# Tuning a minibinder against a bacterial RNA polymerase sigma factor

The target is a bacterial RNA polymerase sigma factor, possibly a single domain of it.

Target sequence: MASDFGCPDQITTLGETEEVLFKSLKKLKRPYQDVIILRKIKDLTIKETAEILGWKESKVKTTLFRGLDALRKQMEKEGYVNEKR

Starting minibinder: SSRREFERLAAKIESLREIAREVFDDDGESPELRRALRELRRAMSRDPTTVDEARAALREERRLAREYLRLLEERDARGEAAQ

Folding the sequences together gives this model.
């Protein structure tokens, strides 16, 4: 049998997810983009993110929660089907 | 439709829970904020098994998350004492 897997979706799905993620992120308001990039992509702590943005930590938390929720909604509009993990 | 609807609701619930776990902690927070977070975490520990339960869970968890955020904003507006 030639096919070593019936579903090569893993790599294609990951690439499509990343594409939808960045497309969706770019559609958000700038503060959401900034906090999400610093926290989730650059993996900075809340404190480090606050220092870079010149915000209080509570503003970082509030903005991040709203931003991640906005990102999720935008990804749904772009056709993303959320798989666990 | 009911199975697919449940799965869509479950995915939204899991997404909300992931965001809440990422963003919220009770380290050094006021008793009011700690209580609000505890209520949210208690709601997030439920395991809905029907569409109706999932809709209710999603609605309740969204409400509790927004309440936590409202309390954070009130703290900032009142205390504004920077760390």
């Amino acid at each position: 049998m030639a096919s070593d897997f019936g579903c090569p979706d893993q790599i294609t799905t990951l690439g499509e997810t990343e594409e939808v993620l960045f497309k969706s992120l770019k559609k958000l308001k700038r503060p959401y983009q900034d906090v999400i990039i610093l926290r989730k992509i650059k993996d900075l702590t809340i404190k480090e993110t606050a220092e870079i943005l010149g915000w209080k930590e509570s503003k970082v938390k509030t903005t991040l929660f709203r931003g991640l929720d906005a990102l999720r909604k935008q990804m749904e509009k772009e056709g993303y089907v959320n798989e666990k993990r | 439709s009911s199975r697919r609807e449940f799965e869509r609701l479950a995915a939204k619930i899991e997404s909300l829970r992931e965001i809440a776990r990422e963003v919220f902690d009770d380290d050094g927070e006021s008793p009011e904020l700690r209580r609000a977070l505890r209520e949210l975490r208690r709601a997030m520990s439920r395991d809905p098994t029907t569409v109706d339960e999932a809709r209710a869970a999603l609605r309740e968890e969204r409400r509790l998350a927004r309440e936590y955020l409202r309390l954070l904003e009130e703290r900032d507006a009142r205390g504004e004492a920077a760390q």

All structures and binding effects described here are computed, with none measured in the lab.

## The outskirts of helices 1 and 3

The first variant combines A11G and G79D and is predicted to be harmful. Neither binder position has a steady contact beforehand; afterward, G11 only grazes the target's K84 and D79 its K56. Binder E22 gains packing against target R39, but glycine may destabilize helix 1. The starting design remains the parent sequence.

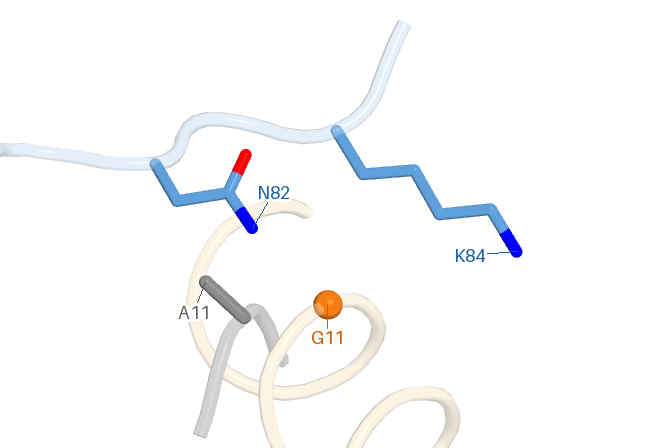
A11G near target N82 and K84, with the old side chain gray, the new one orange and target residues blue. Here and below, any dashes link polar atoms that lie close in one sampled model; a bond that most other predictions lack is treated as absent in the text.

E7R with D76T is also predicted to be deleterious, and is dropped. Binder E7 has no stable partner, while D76, in helix 3, hydrogen-bonds to target S58. The variant cannot be placed reliably, so what the new side chains do is unknown.

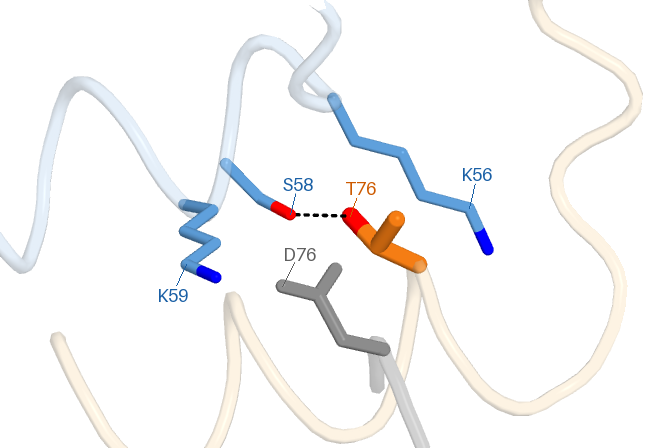
D76T with target K56, S58 and K59.

## Helix 1 and the surface around target F65

Pairing I19M with E22A is predicted to be very harmful. In the parent sequence, I19 rests against target F65, L68 and D69, and E22 forms salt bridges with target R39 and K40. No dependable model emerges. Alanine cannot make those bridges, a plausible cost, though the two changes are not separated.

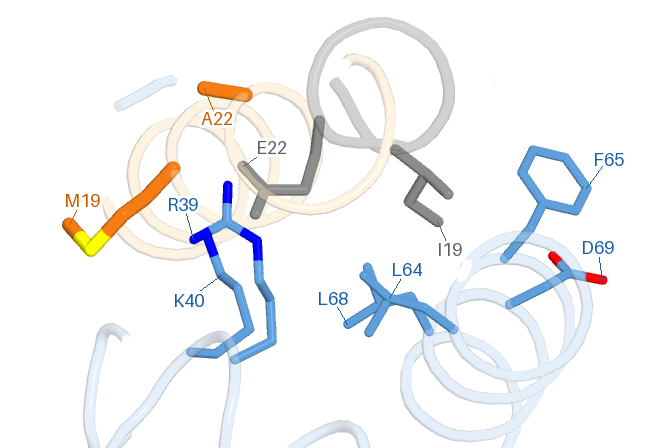
I19M and E22A, overlaid on the parent's pose, with target R39, K40, L64, F65, L68 and D69.

For V23Y plus R62M, the prediction is strongly deleterious. Binder V23 nestles against target K61, L64 and F65, where tyrosine may be too bulky. Replacing binder R62 removes a positive charge near target R72, which sounds attractive, but the binding mode becomes too uncertain to show any benefit.

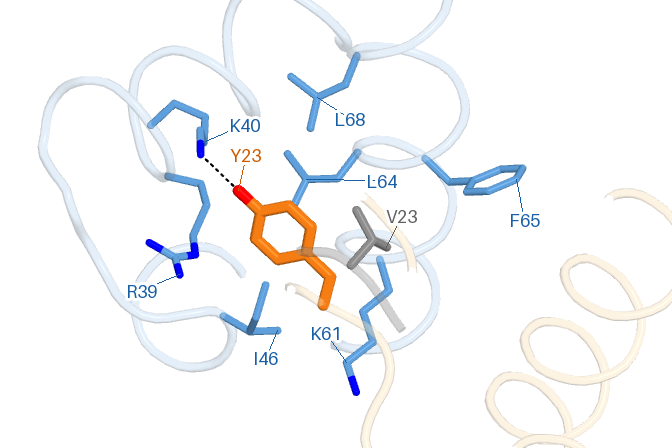
V23Y among target R39, K40, I46, K61, L64, F65 and L68.

E7R, I19M and E73D together are predicted to be harmful. Binder R7 stays out of the interface, and M19 keeps the same three partners as isoleucine. In helix 3, the shorter D73 retains the salt bridge to target R66 but stops packing on target T62, which binder L72 now reaches. These small differences don't clearly explain the result.

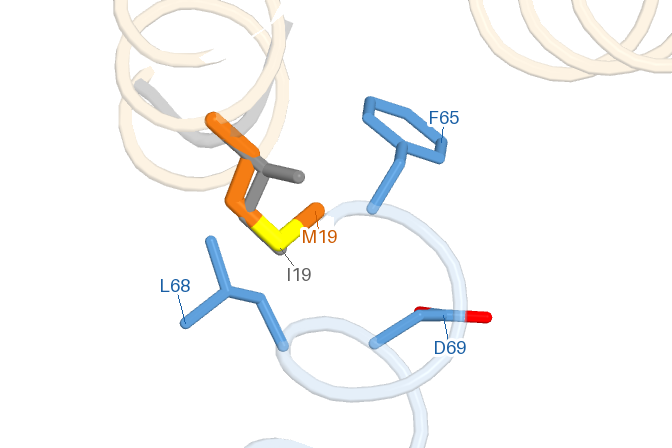
I19M against target F65, L68 and D69.

The next variant, I19V with R62Q, is predicted to be deleterious. The smaller V19 still touches target F65 and L68 but no longer D69, and binder D25 loses its salt bridge to target K61. Q62 removes the like-charge pairing with target R72 without making a steady contact, and that relief apparently does not cover the losses.

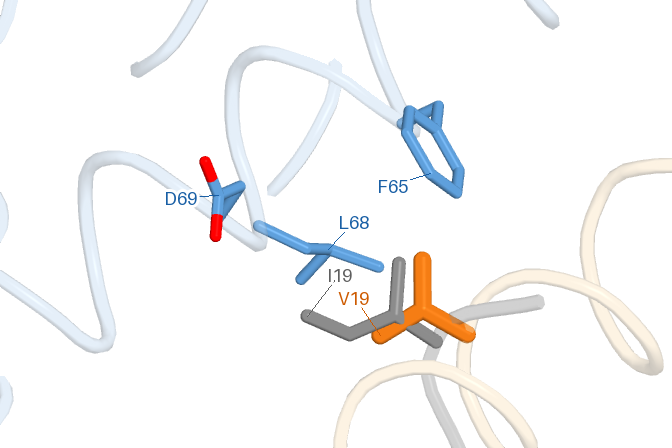
I19V beside target F65, L68 and D69.

## The charged rim and the loop after helix 1

Combining I19M, E29D and E73D is predicted to be highly deleterious. Binder E29, in the loop, normally pairs with target K61, and E73 with target R66. Shortening both acids could strain both bridges, but there is no trustworthy structure to check this against.

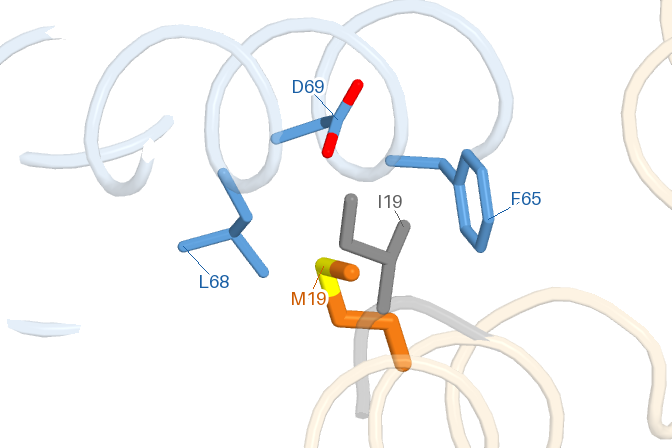
I19M with target F65, L68 and D69.

S15A with E73D comes out as harmful in the prediction. In helix 1, A15 packs against target R72, which serine only brushes. Binder D73 again keeps the bridge to target R66 and gives up target T62. That lost packing may matter in this setting, although its effect is not isolated.

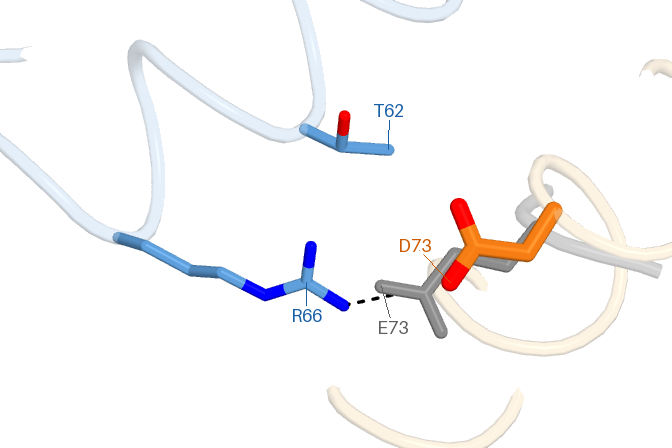
E73D near target T62 and R66.

A variant carrying I19E, E22K and L72V is predicted to be severely harmful. It yields no reliable complex, and the chemistry suggests why. Binder E19 would put a charge against the target's hydrophobic F65 and L68, near its acidic D69. K22 would face the target's positive R39 and K40, and V72 shortens a side chain that leans on target S58.

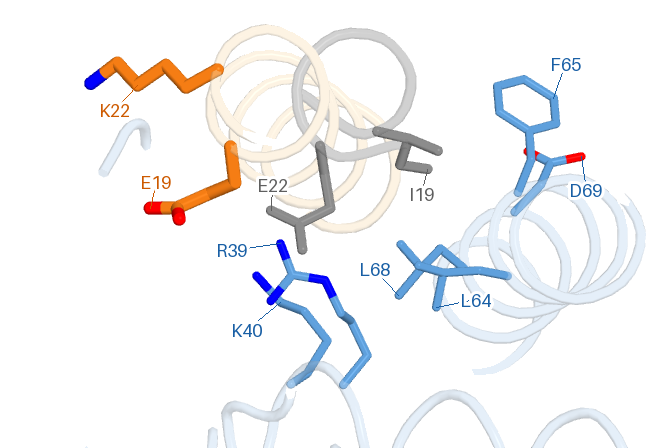
I19E and E22K, overlaid on the parent's pose, with target R39, K40, L64, F65, L68 and D69.

V23D plus D25E is likewise predicted to be very deleterious, with the docking left unresolved. Aspartate at binder position 23 would bury a charge against target L64 and F65, the likelier problem. D25E keeps the charge that pairs with target K61 but alters its reach. The parent sequence is still the starting design.

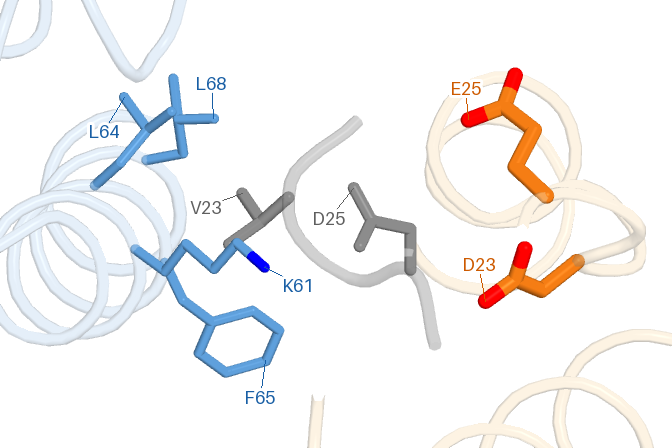
V23D and D25E, overlaid on the parent's pose, with target K61, L64, F65 and L68.

## Both sides of the target's F65 ring

F24V together with A65V is predicted to be beneficial. Binder F24, in the loop, and A65, in helix 3, both start out touching target F65. Afterward V24 has no steady contact, while the larger V65 stays against the ring, so the pair may work by redistributing bulk. The binder shifts: its L69 gains target K61, and its E73 trades the bridge to target R66 for a hydrogen bond to T62. Both changes enter the parent sequence.

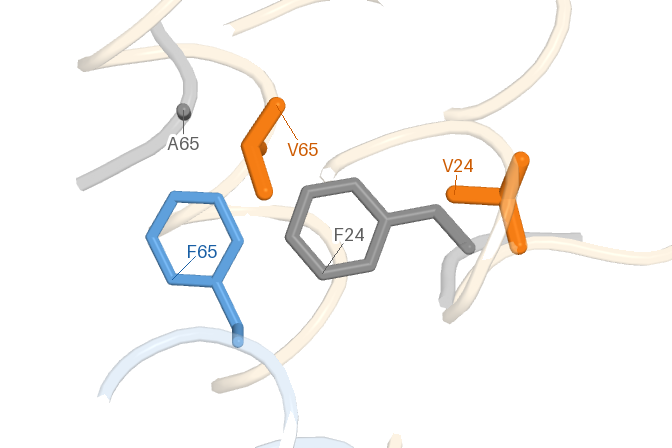
A65V and F24V around target F65.

On that background, I19M with V23I is predicted to be helpful, and both are kept. Binder M19 reaches target D69, which I19 no longer does in the shifted complex, as well as F65 and L68. I23 preserves valine's packing and adds a backbone hydrogen bond with target K61. Further hydrogen bonds link binder E22, Y68 and D76 to target R39, K61 and K56, respectively, though the one from E73 to target T62 goes. Modestly longer hydrophobic side chains seem to fit here. Since I19M also appears in poorer variants, its value may depend on its neighbors.

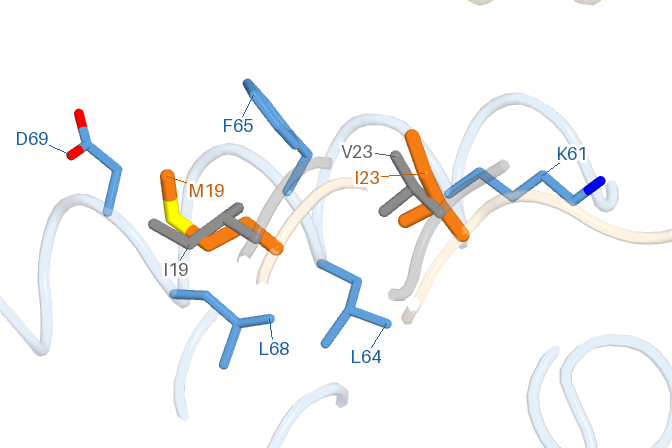
V23I and I19M against target K61, L64, F65, L68 and D69.

The prediction for R4N, M19V and L69Q is strongly harmful, so they are discarded. Binder R4 has no regular contact, but M19 and L69 both cover target F65, with L69 also touching K61 and T62. No credible arrangement is found, perhaps because shrinking one and making the other polar weakens the hydrophobic center from two sides.

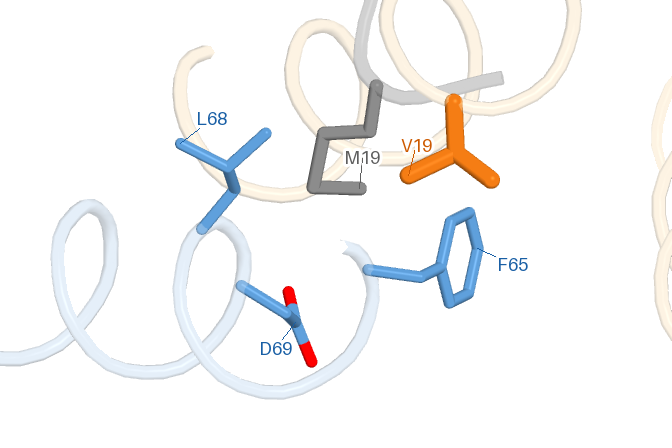
M19V, overlaid on the parent's pose, with target F65, L68 and D69.

L16F, A20V and I23A are jointly predicted to be very deleterious and are also set aside. Binder L16 lies against target F65, and A20 just skims it. Enlarging both could crowd the ring, while A23 would give up much of isoleucine's packing on target K61, L64 and F65. With the complex undetermined, these remain inferences.

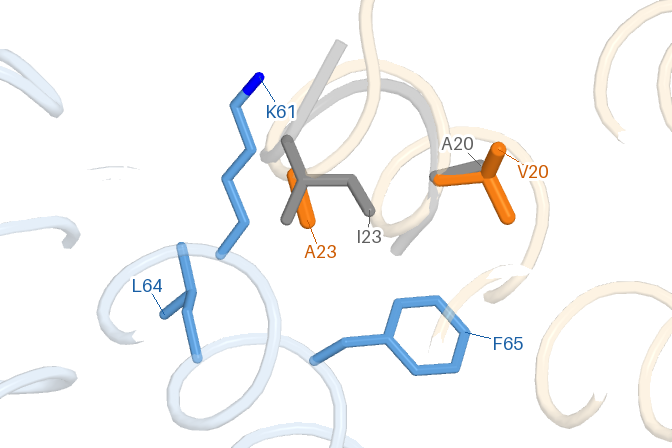
I23A and A20V with target K61, L64 and F65.

## Helix 3 along target K56 to R66

V65A with D76T is predicted to be markedly harmful, leaving the parent sequence unchanged. Binder A65 hardly reaches target F65, and with V24 in place of phenylalanine, the ring may be poorly covered. T76 keeps hydrogen bonds to target K56 and S58 but loses aspartate's packing there. Binder I23, Y68 and L69 each lose an interaction with target K61, while L72 gains target T62 and E73 regains target R66.

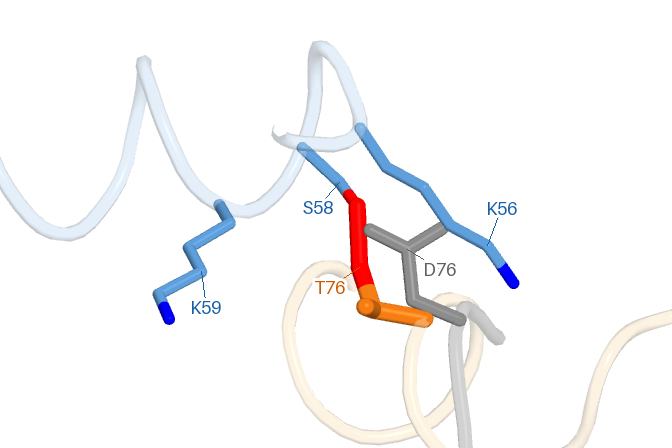
D76T with target K56, S58 and K59, the parent binder overlaid on the new pose.

Changing E73D, R75S and D76T together is predicted to be beneficial. Binder E73 only skirts target S58, whereas D73 forms a salt bridge with target R66. S75 lightly touches target K56 and S58, where arginine has no steady contact, and removes a positive charge near that lysine. T76 leaves target K56, stays hydrogen-bonded to S58, and engages K59 through packing and a hydrogen bond to its backbone. Binder L72 gains target T62, although hydrogen bonds from binder S15, I23 and Y68 disappear. E73D and D76T both occur in poorer variants, so the gain probably depends on this combination and background. All three changes are kept.

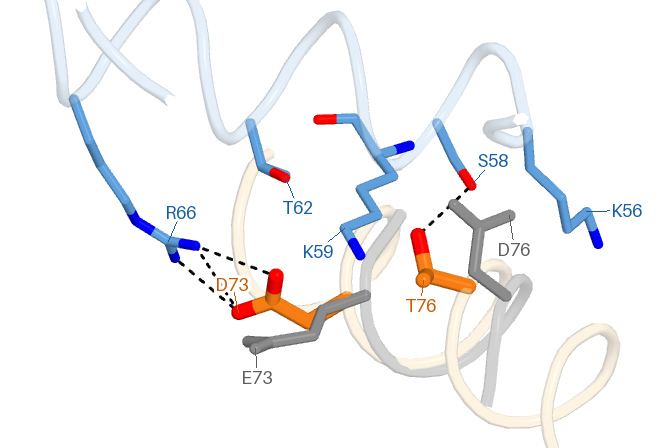
D76T and E73D with target K56, S58, K59, T62 and R66, the parent binder overlaid on the new pose.

## The whole interface

The best design carries I19M, V23I, F24V, A65V, E73D, R75S and D76T. It is predicted to be far better than the start, with a confidently modelled interface.

Final sequence: SSRREFERLAAKIESLREMAREIVDDDGESPELRRALRELRRAMSRDPTTVDEARAALREERRLVREYLRLLDESTARGEAAQ

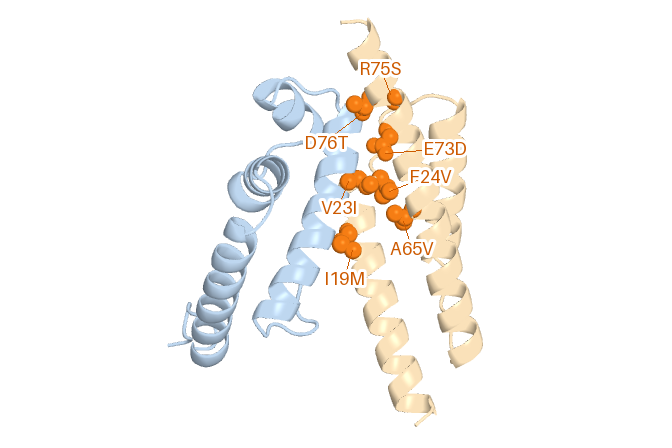
The final complex, with the target pale blue, the binder pale orange and side chains that differ from the start as orange spheres.

The predictions favor a close hydrophobic fit around target F65 and its neighbors L64 and L68, supplied by binder L16, M19, I23, V65 and L69. Around that center, they favor acids facing the target's basic residues: binder E22 for R39 and K40, D25 and E29 for K61, and D73 for R66. Farther along helix 3, binder L72 provides nonpolar packing on target S58, K61 and T62, and the small, polar T76 hydrogen-bonds to target S58 and K59.

They disfavor variants with a charge at binder position 19 or 23, valine at 19, tyrosine or alanine at 23, glutamine at 69, or no acid at 22. Every variant alters several residues, so these preferences are inferred from combinations and are safest applied together.